# A nanobody against a RelE/ParE family toxin

The target is a type II toxin-antitoxin system RelE/ParE family toxin from Cyanophyceae.

Target sequence: MKYVFHPEALTEYAEAVQYYTGQRVEIAQAFINAIEDTVYRIRESPTRYAVIDDDVRRCMARKFPYGILYTIEQDYILILAVMHCSREPGYWKSRK

Starting nanobody, numbered sequentially along the chain: EVQLVESGGGVVQPGGSLRLSCAASGSTFISFQRAWYRQAPGKQRELVALINIFGITISADSVKGRFTISRVNAKDTVYLQMNSLRPEDTALYYCYMQGLPGGLVGKYWGQGTLVTVSS

Folding the sequences together gives this model.
Amino acid sequence: MKYVFHPEALTEYAEAVQYYTGQRVEIAQAFINAIEDTVYRIRESPTRYAVIDDDVRRCMARKFPYGILYTIEQDYILILAVMHCSREPGYWKSRK
Amino acid sequence: EVQLVESGGGVVQPGGSLRLSCAASGSTFISFQRAWYRQAPGKQRELVALINIFGITISADSVKGRFTISRVNAKDTVYLQMNSLRPEDTALYYCYMQGLPGGLVGKYWGQGTLVTVSS
């Protein structure tokens, strides 16, 4: 299934990558691989992961404290957020 | 068969610049991560810079601010612009490409291009 990132979700992704690069470049690479794995799992089975609010679902990244929030549109998946677990719930609702 | 071909290596004085290129051939994989690694004699191969499918980049601390990775998807080519070169940048530079999880085997290495920075 096709997918796209909401512009603000892509900004969050880039910011998280820069955060981990500041620690060690190998950790940033592992983070990118974890996000790609999470997007792959969403695309493989879009309805597998639980709805957390309205039509928004969440799939957790492995080994990093991030969840990918998404919706299933008619012919594509919209990635709404690359959300750190410590962020306040619902900040992404304006992106719908 | 997928092949990665590096070019642009050479001998340069400290403070100089080089631009490395890596073209992918045999197929078109715009959904692949692209990266540069380097290996100096007696050292482990290390990541220099990476660019993902969305253009998000990372660079090793040792080259931050001096090296810039970029890609031109229409040409299946990735570049490494190396500025303010130092003798410690002397190494064999390898192009690397990685596909998305769940695809066909998607990790590819080039043969390497030598960069020598000497006084």

All structures and effects on binding described here come from computation rather than measurement.

## Q33H + L50M

The binder's Gln33, in CDR1, hydrogen-bonds to the target's Asn33 and Glu36, while its Leu50, in CDR2, packs against target Gln29. Built from the starting design, this mutant is predicted to be the weaker binder. Met50 reaches target Ile32 as well as Gln29, but His33 bonds only to Glu36. A rigid imidazole may bridge these helix residues less well than a flexible amide.

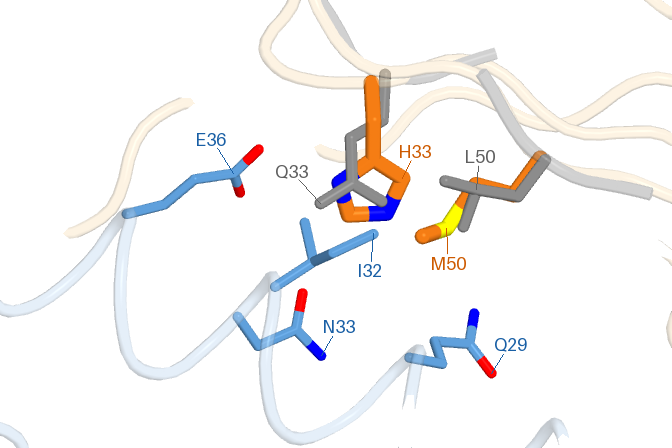
Q33H + L50M near target Gln29, Ile32, Asn33 and Glu36, with old side chains gray, new ones orange and target residues blue. Dashes in these pictures mark polar contacts in a single prediction; the description keeps to bonds found in a majority of the models.

## L50I + I56V

The starting design remains the current lead. Its Leu50 rests on target Gln29, and its Ile56, also in CDR2, covers target Tyr13, Ala14 and Val17. L50I + I56V likely disfavors complex formation strongly. No reliable pose emerges. Both changes look conservative, but moving a branch point and removing a methyl group could together spoil a close fit.

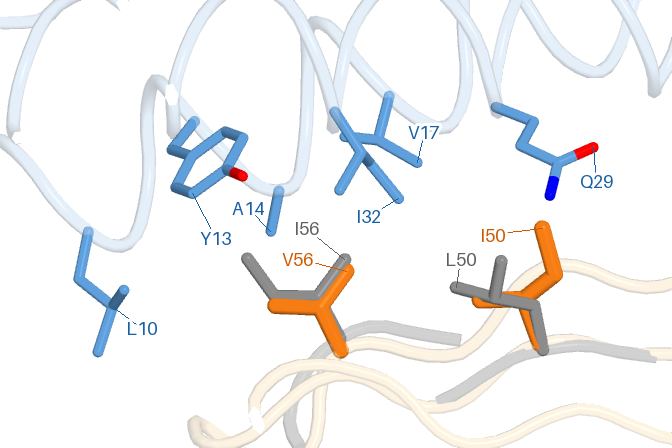
L50I + I56V laid onto the earlier pose, beside target Leu10, Tyr13, Ala14, Val17, Gln29 and Ile32.

## F54E + S59Y

In CDR2, Phe54 lies against target Tyr3 and Phe5, both on a strand, and the helical Leu10. Binder Ser59 grazes target Thr21 and Val25. These mutations yield a much looser predicted binder, which the model cannot place with confidence. A carboxylate in that hydrophobic patch would be costly to desolvate, though the bulk of Tyr59 may also contribute.

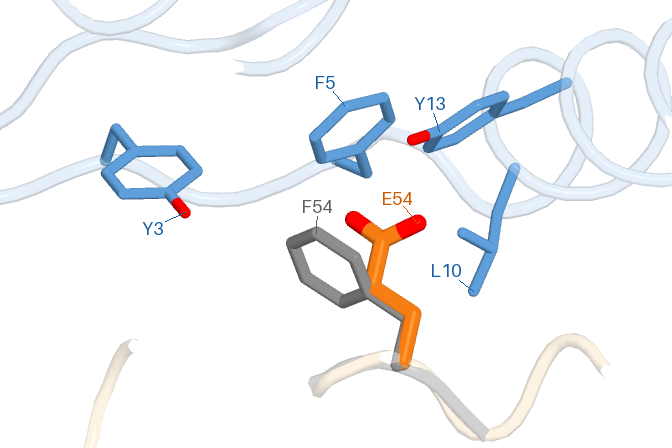
F54E laid onto the earlier pose, with target Tyr3, Phe5, Leu10 and Tyr13.

## Q33R + G102I

Binder Gln33 links target Asn33 and Glu36, and Gly102, in CDR3, just brushes target Tyr40. With Q33R + G102I, the binder likely ranks far below the current lead. Its position on the target is uncertain. Arginine might seem a natural partner for Glu36, but it may be too long for this spot, or the β-branched Ile102 may strain the loop.

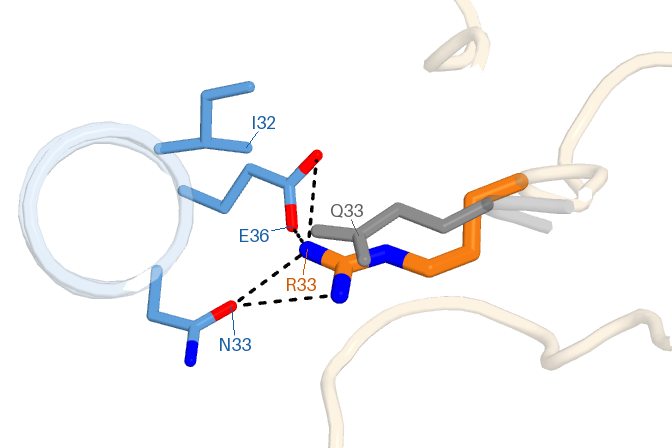
Q33R with target Ile32, Asn33 and Glu36.

## I56Y + L100G

Binder Ile56 sits on the helix face formed by target Tyr13, Ala14 and Val17, while Leu100, in CDR3, has no lasting contact. The mutant is expected to bind far more weakly than the current lead, and again has no dependable pose. Tyrosine could crowd the helix, and glycine could make CDR3 too flexible.

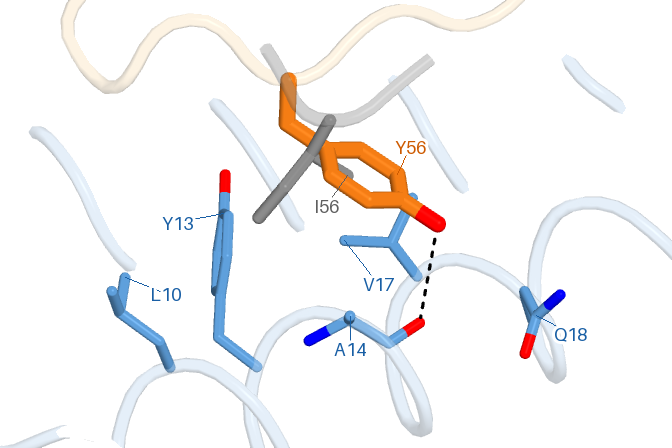
I56Y with target Leu10, Tyr13, Ala14, Val17 and Gln18.

## F54V + G106L

Binder Phe54 contacts target Tyr3, Phe5 and Leu10, whereas Gly106, in CDR3, makes no persistent contact. F54V + G106L likely favors complex formation strongly, and the mutant becomes the current lead.

Val54 keeps Phe5 and Leu10 and trades Tyr3 for Tyr13. Binder Asn52 now packs on target Ile32, and binder Ile53 meets target Glu36 through packing and a backbone hydrogen bond, although binder Leu47 and Pro101 lose their packing on Gln29 and Glu36, respectively. The smaller hydrophobe may let CDR2 settle closer. Leu106 stays off the target but could help by shaping CDR3.

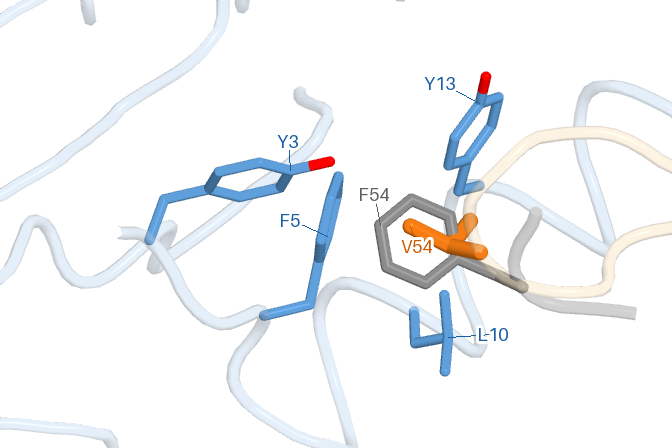
F54V with target Tyr3, Phe5, Leu10 and Tyr13.

## N52D + I56N

In the current lead, CDR2's Asn52 hydrogen-bonds to target Tyr13 and Glu36 and packs on Ile32. Binder Ile56 spans target Leu10, Tyr13, Ala14 and Val17. N52D + I56N yields a much looser binder in the model. Asp52 keeps Tyr13 and Ile32 but puts a negative charge beside Glu36. Asn56 retains only Val17, and binder Ile58 slips off target Val25 and Ile32. Repulsion and lost hydrophobic packing probably compound each other.

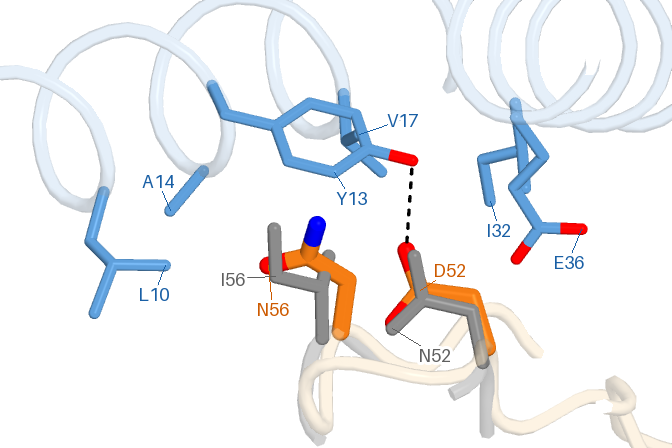
N52D + I56N with target Leu10, Tyr13, Ala14, Val17, Ile32 and Glu36.

## I56N + Q98R

Here the same change at Ile56, on the target helix from Leu10 to Val17, is paired with one at CDR3's Gln98, which hydrogen-bonds to target Asn33. The mutant likely ranks alongside the current lead and is not carried forward. Asn56 touches only Ala14, while Arg98 packs on Asn33 and forms a salt bridge with target Asp37. A gain at 98 may be offsetting a loss at 56.

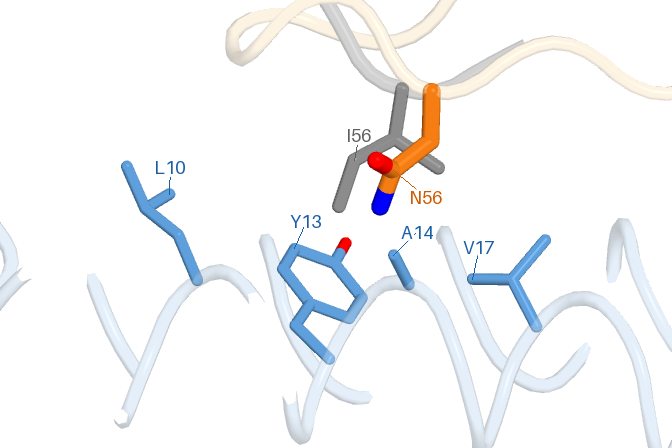
I56N with target Leu10, Tyr13, Ala14 and Val17.

## S59T + Y96G

Both binder residues are peripheral: Ser59 skims target Thr21 and Val25, and Tyr96, at the base of CDR3, skims Gln29. Made from the current lead, the mutant is the weaker predicted binder. Thr59 behaves much like serine, and Gly96 loses touch with the target. Some packing appears elsewhere, but binder Tyr37, in the framework, loses its hydrogen bond to Gln29, and Ile53 leaves target Glu36. The ring of Tyr96 may support neighboring binder residues.

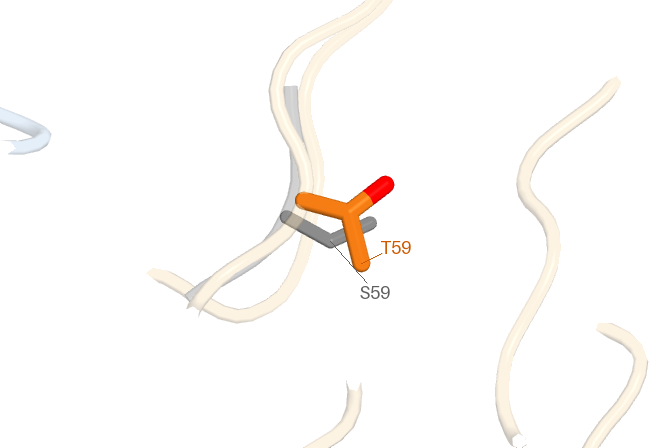
A close-up of S59T, with no target residue near enough to draw.

## Y96K + Q98T

Binder Tyr96 lightly touches target Gln29, and Gln98 bonds to target Asn33. Y96K + Q98T likely disfavors complex formation. Neither new side chain holds a contact, and the backbone hydrogen bonds from binder Ile53 to target Glu36 and binder Gly103 to target Tyr40 disappear. Threonine is probably too short to reach Asn33, and Ile53 has again let go in a mutant lacking Tyr96.

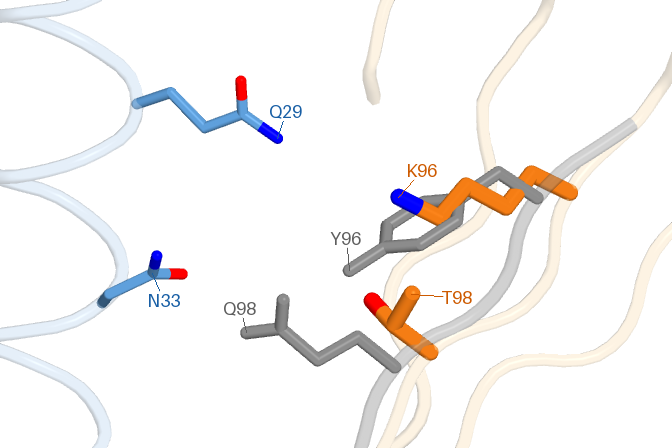
Y96K + Q98T with target Gln29 and Asn33.

## I56L + G102T

Binder Ile56 packs along target Leu10, Tyr13, Ala14 and Val17, and Gly102 lies at the edge of target Tyr40. These mutations yield a predicted binder equivalent to the current lead, which stays in place. Leu56 keeps only Tyr13 and Ala14, but Thr102 makes a backbone hydrogen bond to Tyr40 and binder Leu47 regains target Gln29. Small gains and losses may cancel.

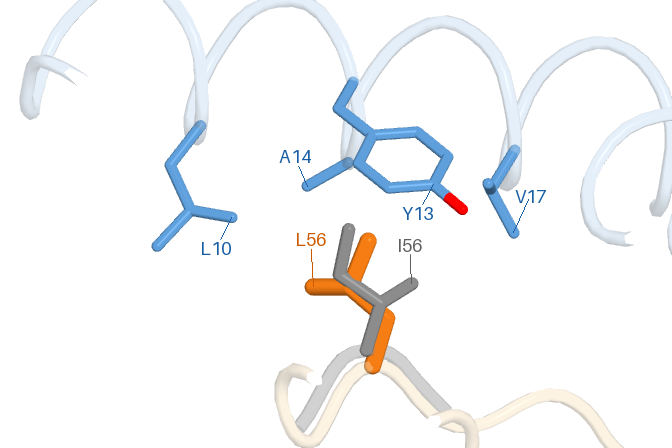
I56L with target Leu10, Tyr13, Ala14 and Val17.

## P101R + G102F

In the current lead's CDR3, Pro101 has no stable contact and Gly102 only grazes target Tyr40. With P101R + G102F, the binder likely ranks higher, and it takes over as the current lead. Both new residues merely brush Tyr40, and binder Ile58 loses target Ile32, so the contacts do not explain the gain. Replacing a Pro-Gly pair may change the loop's preferred shape.

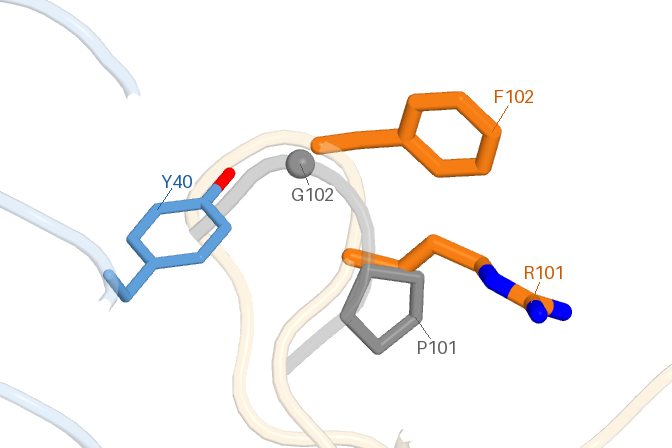
P101R + G102F beside target Tyr40.

## T57G + R101H

Thr57, in CDR2, has marginal contact with target Val17 and Gln18, as binder Arg101 has with Tyr40. This mutant of the current lead is predicted to bind far more weakly. The pose shifts, and neither new residue engages the target. Binder Tyr37 loses its bond to target Gln29, while Asn52 and Ile53 stop packing on target Ile32 and Glu36. Glycine may loosen CDR2, though His101 could share the blame.

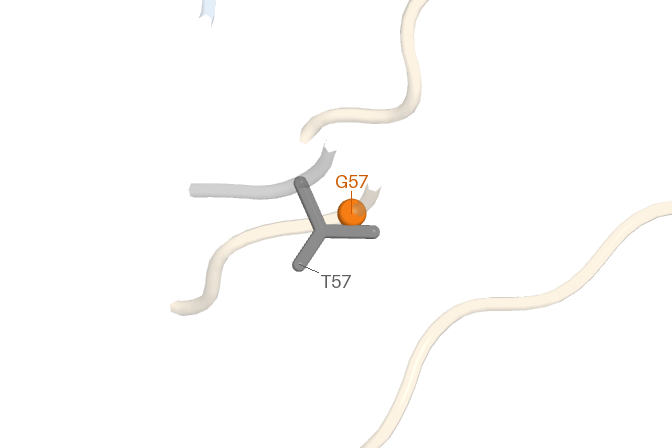
T57G with the previous binder laid onto the new pose and no target residue near enough to draw.

## N52D + F102Y

Binder Asn52 now bonds to target Tyr13 and packs on Ile32, and Phe102 skirts target Tyr40. N52D + F102Y likely disfavors complex formation by a wide margin. The binder moves, leaving both new residues without steady contacts. Both Asp52 mutants fare badly, which is consistent with repulsion from target Glu36, although neither tests aspartate alone.

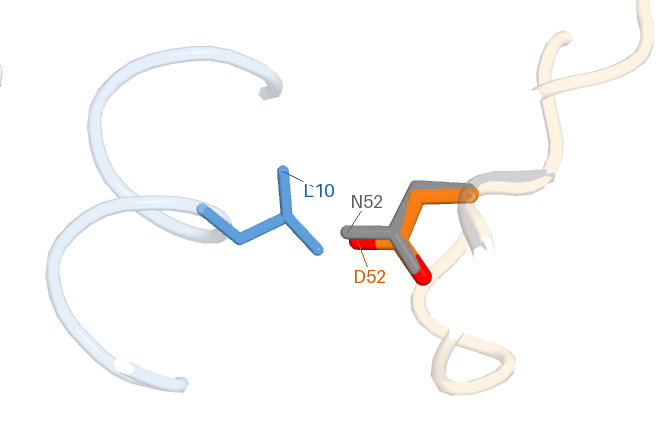
N52D with the previous binder laid onto the new pose, showing target Leu10.

## R101A + G103F

Binder Arg101 lightly contacts target Tyr40, to which the backbone of Gly103 hydrogen-bonds. R101A + G103F is expected to yield a much looser binder, and no convincing pose is found. The bond to Tyr40 may require a backbone conformation that suits glycine, or Arg101 may matter more than its slight contact suggests.

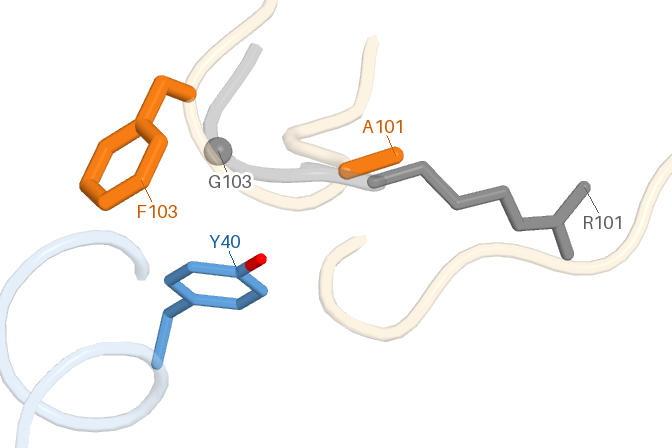
R101A + G103F laid onto the earlier pose, next to target Tyr40.

## N52A + Q98R

Binder Asn52 contacts target Tyr13 and Ile32, and Gln98 hydrogen-bonds to target Asn33. With N52A + Q98R, the binder likely ranks above the current lead, which it replaces.

Ala52 gives up the Tyr13 hydrogen bond but still packs on Ile32, so that bond appears dispensable. Arg98 again lies against Asn33 and pairs with target Asp37. Binder Gln33 adds a hydrogen bond to target Gln29, and Ile58 recovers Ile32. The salt bridge, this time with Ile56 intact, is a plausible source of the gain, though alanine may also allow closer packing.

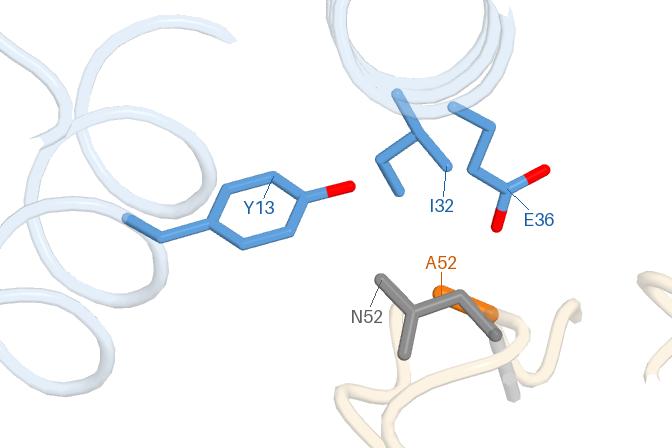
N52A with target Tyr13, Ile32 and Glu36.

## L50T + R98Q

Binder Leu50 packs on target Gln29, and Arg98 engages target Asn33 and Asp37. Built from the current lead, this mutant is modelled as the weaker binder and is set aside. Gln98 restores the hydrogen bond to Asn33 but forfeits the salt bridge, and Thr50 scarcely reaches Gln29. Binder Gln33 rearranges, Ile58 leaves Gln29, and Phe102 loses a backbone bond it had formed to target Tyr40. This fits a useful role for Arg98, although the smaller residue at 50 could also account for the drop.

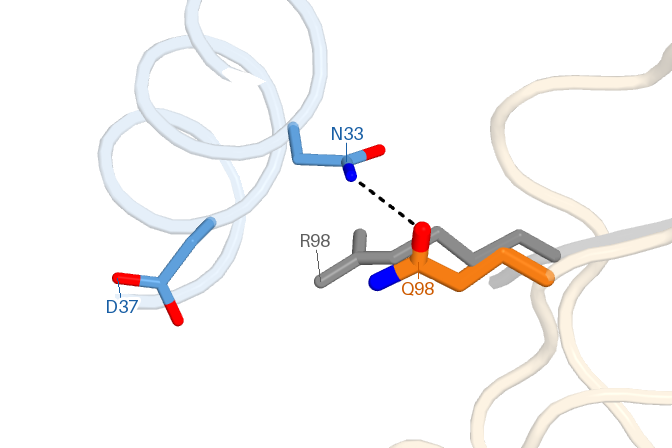
R98Q with target Asn33 and Asp37.

## What the target wants from a binder

The best design carries F54V + G106L, P101R + G102F and N52A + Q98R. It has a confidently modelled interface and is predicted to bind far better than the starting nanobody.

Final sequence: EVQLVESGGGVVQPGGSLRLSCAASGSTFISFQRAWYRQAPGKQRELVALIAIVGITISADSVKGRFTISRVNAKDTVYLQMNSLRPEDTALYYCYMRGLRFGLVLKYWGQGTLVTVSS

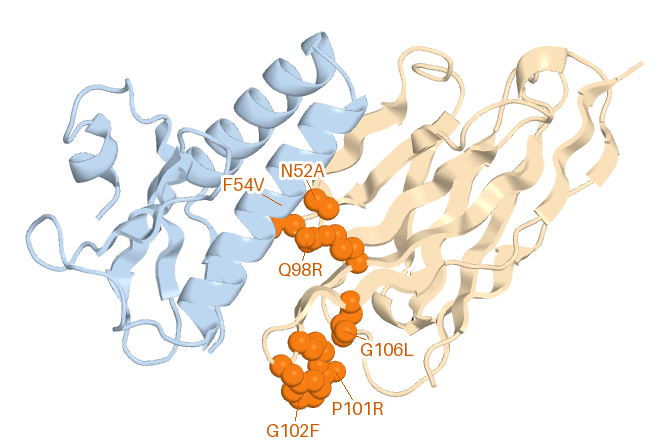
The final complex, with the target pale blue, the binder pale orange and side chains that differ from the start as orange spheres.

Since every mutant changes two positions, single-residue preferences are inferences. The predictions favor compact hydrophobic side chains in CDR2: Val54 against target Phe5, Leu10 and Tyr13, Ile56 against Tyr13, Ala14 and Val17, and Ile58 along Val25, Ala28, Gln29 and Ile32. They also favor a small, neutral residue at binder position 52, over Ile32, with the backbone of Ile53 bonded to target Glu36.

Along the target's polar helix face, the favored binder has Gln33 hydrogen-bonding to Gln29, Asn33 and Glu36, with Tyr37, Leu47 and Leu50 gathered around Gln29. A long, positive side chain at 98 reaches target Asp37. Binder Leu100 packs on Asp37 and Tyr40, and the backbones of Phe102 and Gly103 bond to Tyr40.

The predictions argue against acidic residues at binder positions 52 and 54, large rings at 56 and 103, and replacing Gln33 or Leu50. They also suggest keeping Thr57, Tyr96 and Arg101, which hardly touch the target but may hold the binding surface in shape.